Side-chain replacements in a nanobody against a Virgibacillus transglycosylase

The target is a transglycosylase from Virgibacillus, possibly a single domain of it: MNEPIMCDKCSNTFVIQLQEKKHGKGITETYFTCPHCNEHYTSYATDADIRRKQREIKKMYETLPNITDRKQYSKTLEKIHNKKSNLDPKMIELKNKI

The starting nanobody, numbered sequentially like the target, is: EVQLVESGGGLVQAGGSLRLSCAASGFMVLVLYFYWYRQAPGKEREWVAAIQPDDSITYADSVKGRFTISRDNSKNTVYLQMNSLKPEDTAVYYCNVERYKPIQTIPGYWGQGTQVTVSS

Backbone model:
């Protein structure tokens, strides 16, 4: 998260600083804001099971540079995409309940 | 407000073709990472194709040679040309956009999906 991004609202650049709000029962809400215009970005929620799956995906991403076999690289990448696609809706749905 | 609108789905006979579109709005800058996914009834959503900011393209093995992803940056729109369609391609197709890669903890934006039905 060290690379700057451009704010969609004000076009100024900033480095994302994730902020958390705890809601009990192991549920954590994560968001960030633009420090220039205070635009609120991407609010999502995680529970313990979701966070475990995020760590699994991160570990899989970390193996990609070390995979030299083209077929194995493609299979690993496809698994990562599939896992992310099933996790994203769960995080969004959990946020809508809090 | 970000919105993704898929279109171009429908009913087609096996061997036929369809072209899906996904128009992205509500971004101040060009959208960088476009993905297509699909979900058949009773199955988990699966990745189909991706196009990255440098125009590098990847496909799932099941669609290689039959599907082509492309984009039009002037319209912030991504396309999926689907040729040689099979009944196994029947699914709801979803557009997915990620802006903050490689930030893996932030969910992407998802469209509502468009139904593709391939009859035998």
């Amino acid at each position: 998260m060290n690379e700057p991004i451009m704010c969609d609202k004000c076009s100024n650049t900033f480095v994302i600083q994730l902020q958390e709000k705890k809601h009990g029962k192991g549920i954590t809400e994560t968001y960030f804001t633009c420090p220039h215009c205070n635009e609120h970005y991407t609010s999502y929620a995680t529970d313990a099971d979701i966070r475990r799956k995020q760590r699994e995906i991160k570990k899989m991403y970390e193996t990609l540079p070390n995979i030299t076999d083209r077929k194995q690289y493609s299979k690993t990448l496809e698994k990562i995409h599939n896992k992310k696609s099933n996790l994203d809706p769960k995080m969004i749905e959990l946020k809508n309940k809090i | 407000e970000v919105q993704l609108v898929e279109s171009g789905g429908g009913l087609v006979q096996a061997g036929g073709s369809l072209r899906l579109s996904c128009a992205a709005s509500g971004f101040m800058v060009l959208v960088l990472y476009f993905y297509w996914y699909r979900q058949a009834p009773g199955k988990e959503r699966e990745w189909v194709a991706a196009i990255q900011p440098d125009d590098s393209i990847t496909y799932a093995d099941s669609v290689k040679g039959r599907f082509t992803i492309s984009r039009d940056n002037s319209k912030n729109t991504v396309y999926l040309q689907m040729n040689s369609l099979k009944p196994e391609d029947t699914a709801v197709y979803y557009c997915n956009v990620e802006r903050y890669k490689p930030i893996q903890t932030i969910p992407g934006y998802w469209g509502q999906g468009t139904q593709v039905t391939v009859s035998s």

All structures and effects on binding described here are computed estimates, and none has been tested in an experiment.

The first step is Y100D, in the binder's CDR3 loop, where the tyrosine only grazes target I16. With this replacement, the binder is predicted to hold the target far more loosely, so Y100 stays. The aspartate finds no lasting partner. Losing such a faint contact hardly explains the drop, and the tyrosine may instead help shape the loop.

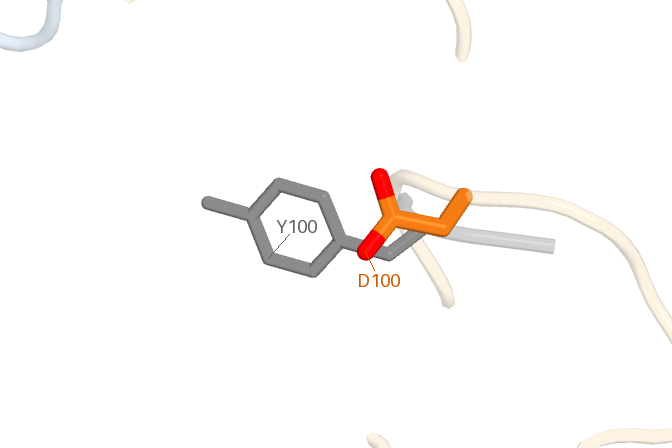
Y100D, with the old binder laid onto the new pose, the old side chain in gray and the new in orange; target residues, blue in these close-ups, are too distant to appear here. Dashes in these pictures mark polar contacts in a single prediction; a bond that most other predictions lack is treated as absent in the text.

Next door in CDR3, K101S replaces a lysine that has no stable contact with the target. The K101S form is expected to grip about as tightly as the working design, and it is not kept. The serine brushes target E3 and Y61, and binder Y100 settles against target I16. The lysine's length and charge seem to matter little.

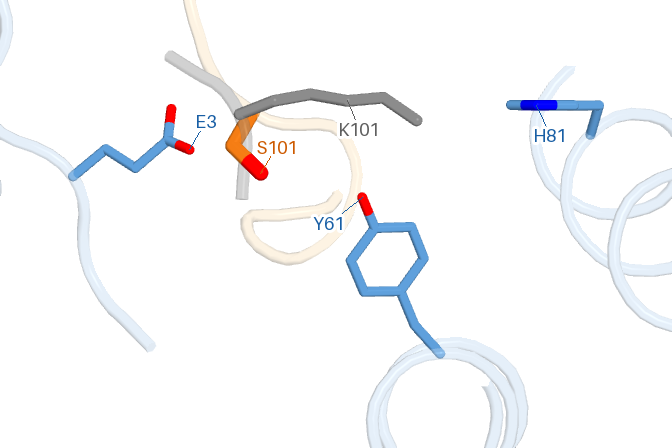
K101S, shown with target E3, Y61 and H81.

P107I changes a CDR3 proline that nestles among target Y44, D88, M91 and I92. Relative to the working design, predicted binding deteriorates sharply, and the proline stays. The variant cannot be placed reliably on the target. Isoleucine is also nonpolar, which suggests that the site depends on proline's compact ring or the backbone shape it enforces.

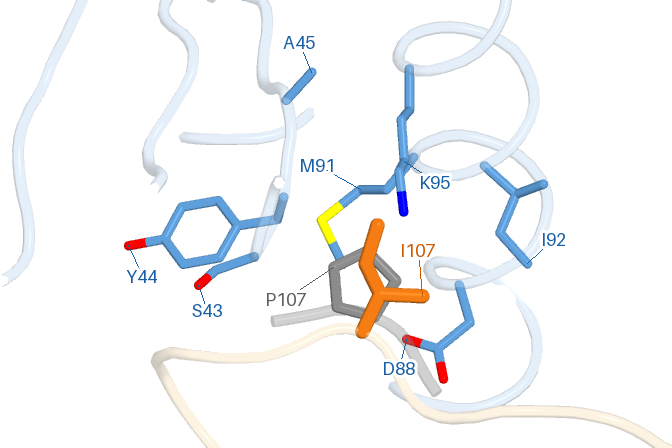
P107I, with target residues including Y44, D88, M91 and I92.

T105Y puts a large aromatic ring in place of a CDR3 threonine that rests against target Q54. Binding drops in the model, and the replacement is set aside. The tyrosine only skims target Y44, Q54 and M91, while binder G108 loses its backbone hydrogen bond to target D88. The ring may be too bulky to seat without shifting the neighboring stretch of loop.

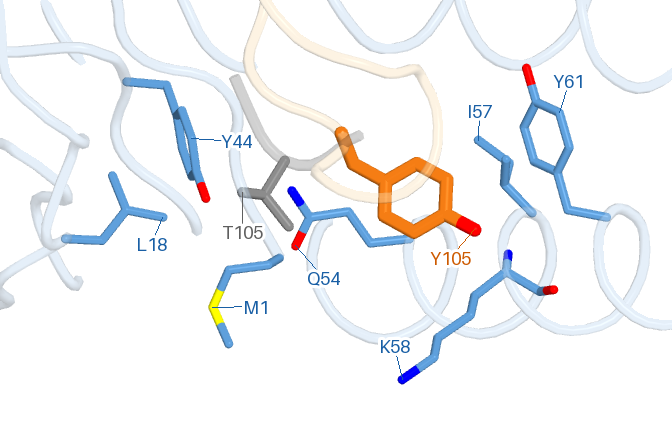
T105Y, with target residues including Y44, Q54, I57 and K58.

Y35W enlarges a CDR1 tyrosine that lies against target H81. Versus the working design, it is predicted to bind far worse, so Y35 remains. The tryptophan still meets H81, and new contacts appear elsewhere: binder V29 with target M6, binder R99 with target Y41, and a salt bridge from binder K101 to target E3. These gains do not explain the loss, though they may reflect a binder shifting to accommodate the larger ring.

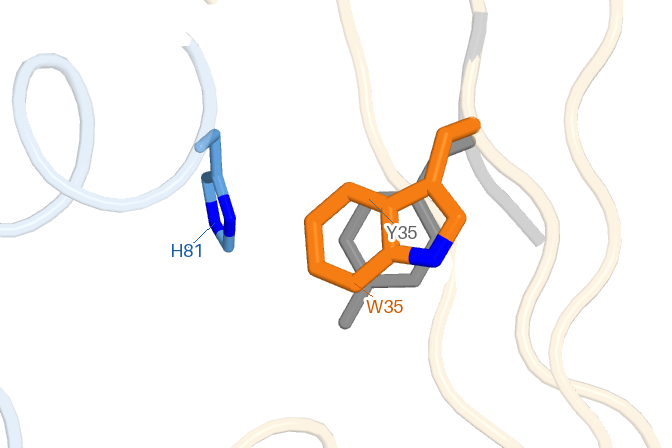
Y35W beside target H81.

Y100P returns to the CDR3 tyrosine that lightly touches target I16. Once proline is in place, modeled binding is much looser, and the working design is unchanged. No dependable binding geometry emerges. Proline restricts the backbone, but aspartate also fared badly here, so the shared problem may be the missing aromatic ring.

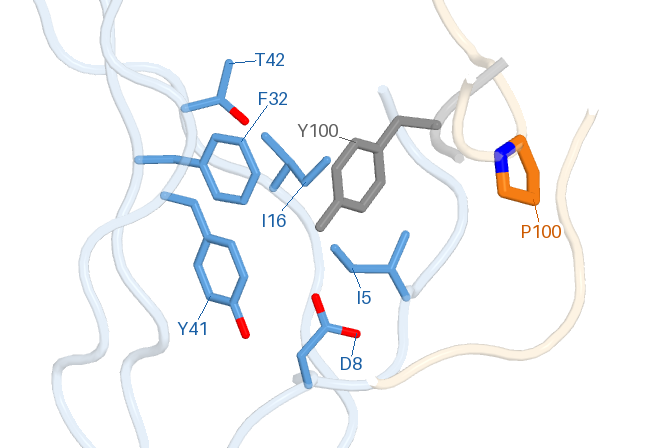
Y100P laid onto the earlier design's pose, with target residues including I16, F32 and Y41.

P107F gives an aromatic side chain to the CDR3 position that contacts target Y44, D88, M91 and I92. This form is predicted to grip far less tightly and is dropped. Its position on the target is uncertain. As with isoleucine, extra hydrophobic surface apparently cannot stand in for proline's shape.

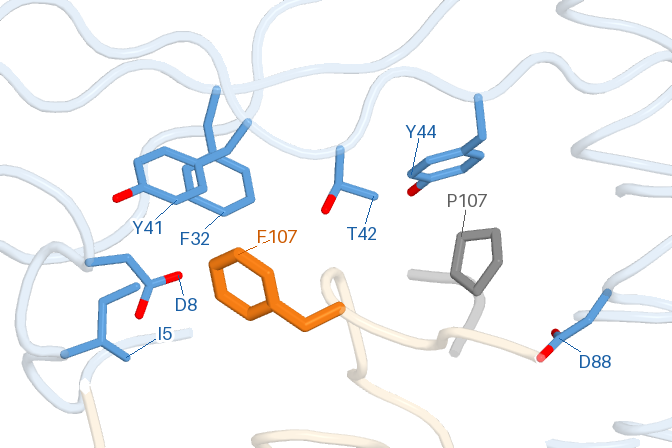
P107F laid onto the earlier design's pose, with target residues including Y41, Y44 and D88.

G108F replaces the CDR3 glycine whose backbone hydrogen-bonds to target D88. Computed binding deteriorates greatly against the working design, which keeps its glycine. The model offers no trustworthy arrangement of the two proteins. Having no side chain probably lets glycine approach D88 closely, or bend in a way that other residues resist.

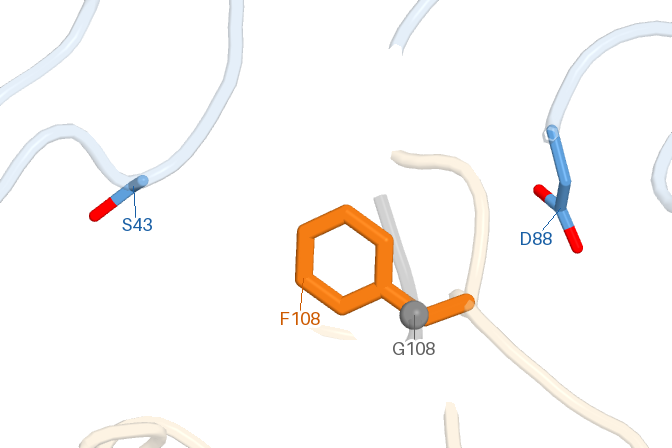
G108F, shown with target S43 and D88.

P107Q brings a flexible, polar side chain to the binder proline's seat on target Y44, D88, M91 and I92. Binding falls steeply in the model, so P107 is retained. Again, no convincing complex forms. Branched, aromatic and polar replacements have now behaved alike, pointing to a need for the proline ring itself.

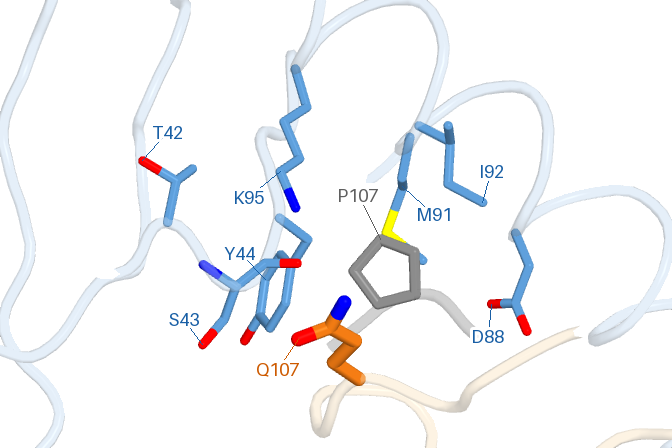
P107Q, with target residues including Y44, D88, M91 and I92.

Y35L swaps the CDR1 ring lying on target H81 for a smaller aliphatic side chain. Compared with the working design, it is expected to bind much worse and is discarded. The leucine hardly reaches the histidine. Together with the tryptophan result, this suggests that the position needs a flat ring of about tyrosine's size, and perhaps its hydroxyl too.

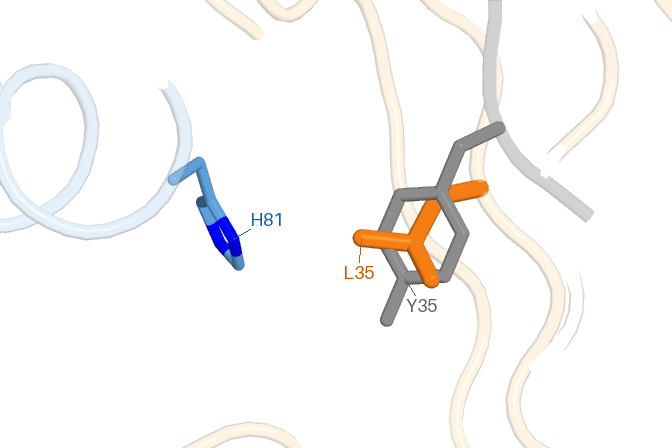
Y35L beside target H81.

I106V trims one carbon from a CDR3 isoleucine that leans on target Y44. With valine there, the binder is predicted to bind much as before, and I106 stays. The valine keeps the Y44 contact and adds a backbone hydrogen bond to target K84. Either branched, nonpolar side chain seems adequate, and the added bond brings no clear benefit.

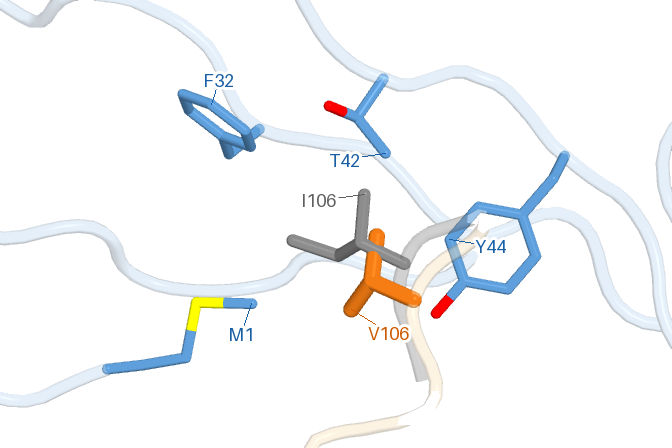
I106V, shown with target M1, F32, T42 and Y44.

T105M lengthens the CDR3 residue that sits against target Q54. The T105M form grips about as tightly in the model and is not carried forward. Methionine contacts both Q54 and I57 of the target, and binder Y100 closes onto target I16. Its flexible chain probably fits where the rigid tyrosine ring could not, though without a net gain.

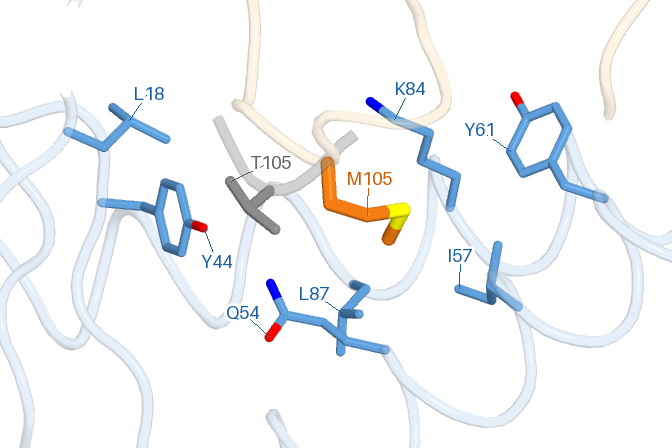
T105M, with target residues including Q54, I57 and K84.

F27S replaces a CDR1 phenylalanine that makes no consistent contact with the target. Predicted binding improves, and F27S joins the working design. The serine forms a backbone-to-backbone hydrogen bond with target M6 and another hydrogen bond with target D8. Its neighbor, binder M28, now nestles against target I5, F32 and Y41. Removing the bulky ring plausibly lets CDR1 lie along the target's N-terminal segment, so the gain may owe as much to the neighbor as to the serine.

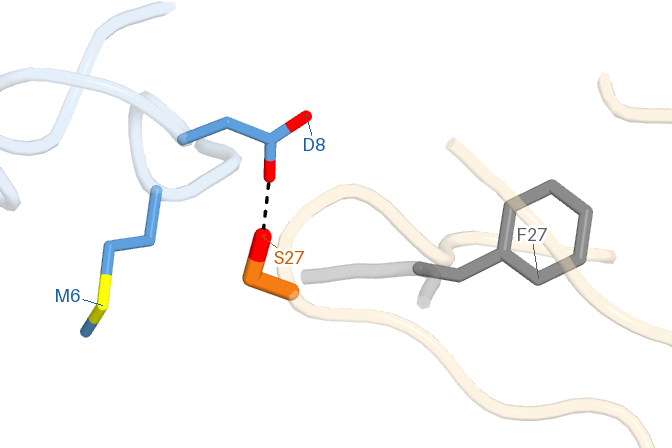
F27S with target M6 and D8, the old binder laid onto the new pose.

T105V is made on top of F27S. In this background, the CDR3 threonine touches target Q54 and I57 and hydrogen-bonds to Q54 through both backbone and side chain. Binding rises in the model, and the working design takes on T105V as well. Valine keeps the backbone bond and the packing, and also reaches target K58 and K84. The side-chain bond disappears, as does a backbone hydrogen bond between binder E1 and target D8. Valine is shaped like threonine with a methyl for the hydroxyl, which likely suits a surface made of isoleucine and the carbon stems of lysines. It supplies that character without tyrosine's bulk or methionine's flexibility, although those two were tried before F27S.

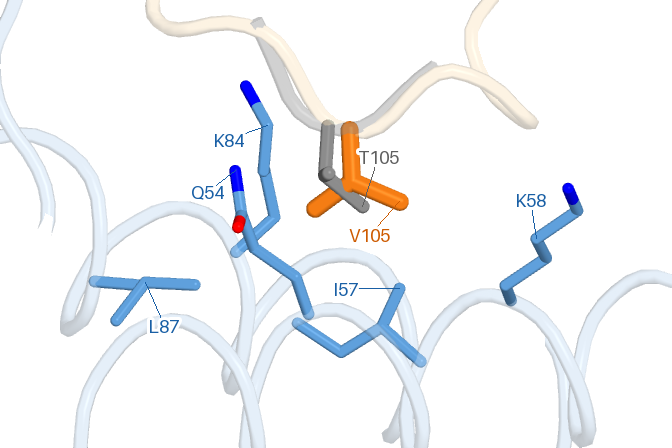
T105V, shown with target Q54, I57, K58, K84 and L87.

G108P puts a rigid ring at the CDR3 glycine that bonds through its backbone to target D88. Versus the working design, it is predicted to bind far worse, and G108 stays. The variant has no reliable placement on the target. Proline lacks the amide hydrogen that a backbone would donate to aspartate and, like phenylalanine, adds bulk where there may be no room.

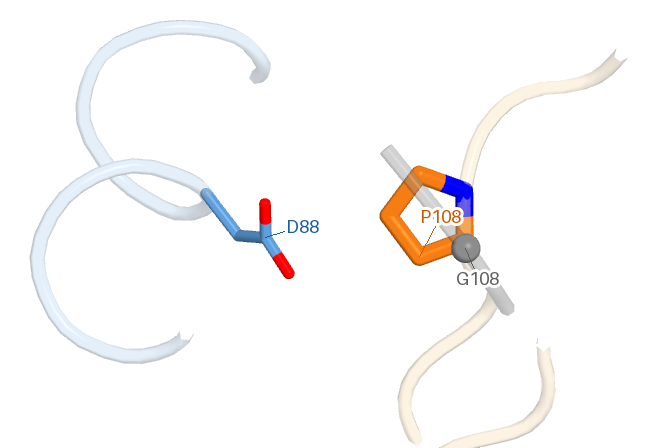
G108P beside target D88.

N96G removes the side chain of an asparagine at the base of CDR3 that only just reaches target D88. Without it, the binder is expected to bind more loosely, so N96 is kept. The glycine makes no persistent target contact. So slight a change in contacts is an incomplete explanation, and added flexibility at the foot of the loop may contribute.

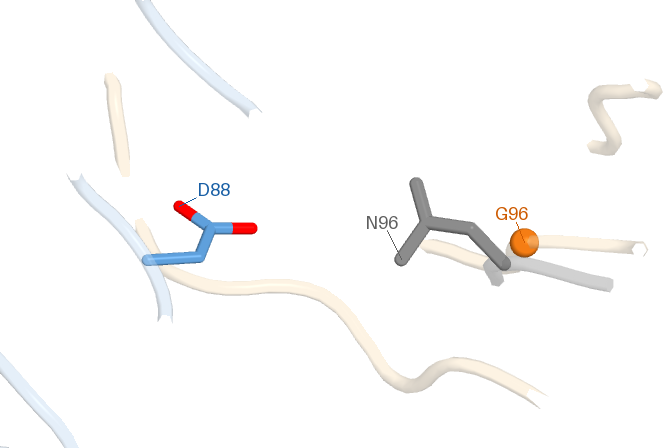
N96G, shown with target D88.

The best design overall is F27S/T105V, which has a confidently modeled interface and is predicted to bind far better than the starting nanobody: EVQLVESGGGLVQAGGSLRLSCAASGSMVLVLYFYWYRQAPGKEREWVAAIQPDDSITYADSVKGRFTISRDNSKNTVYLQMNSLKPEDTAVYYCNVERYKPIQVIPGYWGQGTQVTVSS

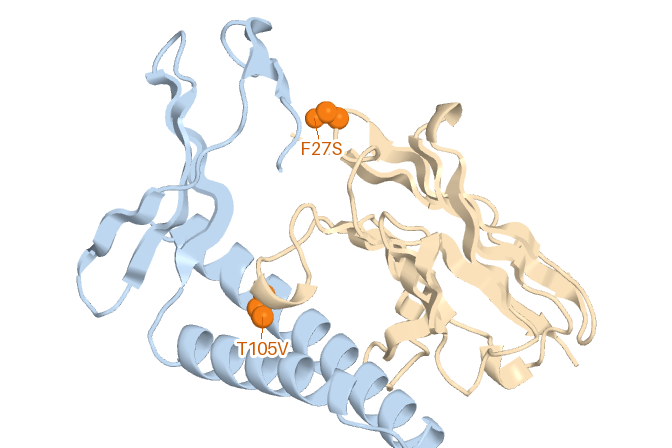
The whole final complex, with the target in pale blue, the binder in pale orange and the side chains that differ from the start as orange spheres.

Against this target, the predictions favor a CDR3 that fits closely from position 105 to 108. That means a compact, nonpolar valine at 105 against target Q54, I57, K58 and K84, then isoleucine or valine at 106 on target Y44. Proline is preferred at 107, against target Y44, D88 and M91, and glycine at 108, with its backbone bonded to D88. In CDR1, the models favor a small, polar serine at 27 near target M6 and D8, and tyrosine at 35 on target H81.

Other binder residues share the modeled interface, though they were never varied. Framework aromatics Y37, W47 and W110 line the target's helical surface from L77 to D88, E98 forms a salt bridge with target K84, and P102 and I103 cover target Y61.

The predictions argue against replacing binder P107 or G108, placing a bulky ring at 105, or exchanging Y35 for a larger ring or a smaller aliphatic group. They also favor keeping binder Y100 and N96, which appear to matter more than their modest contacts suggest.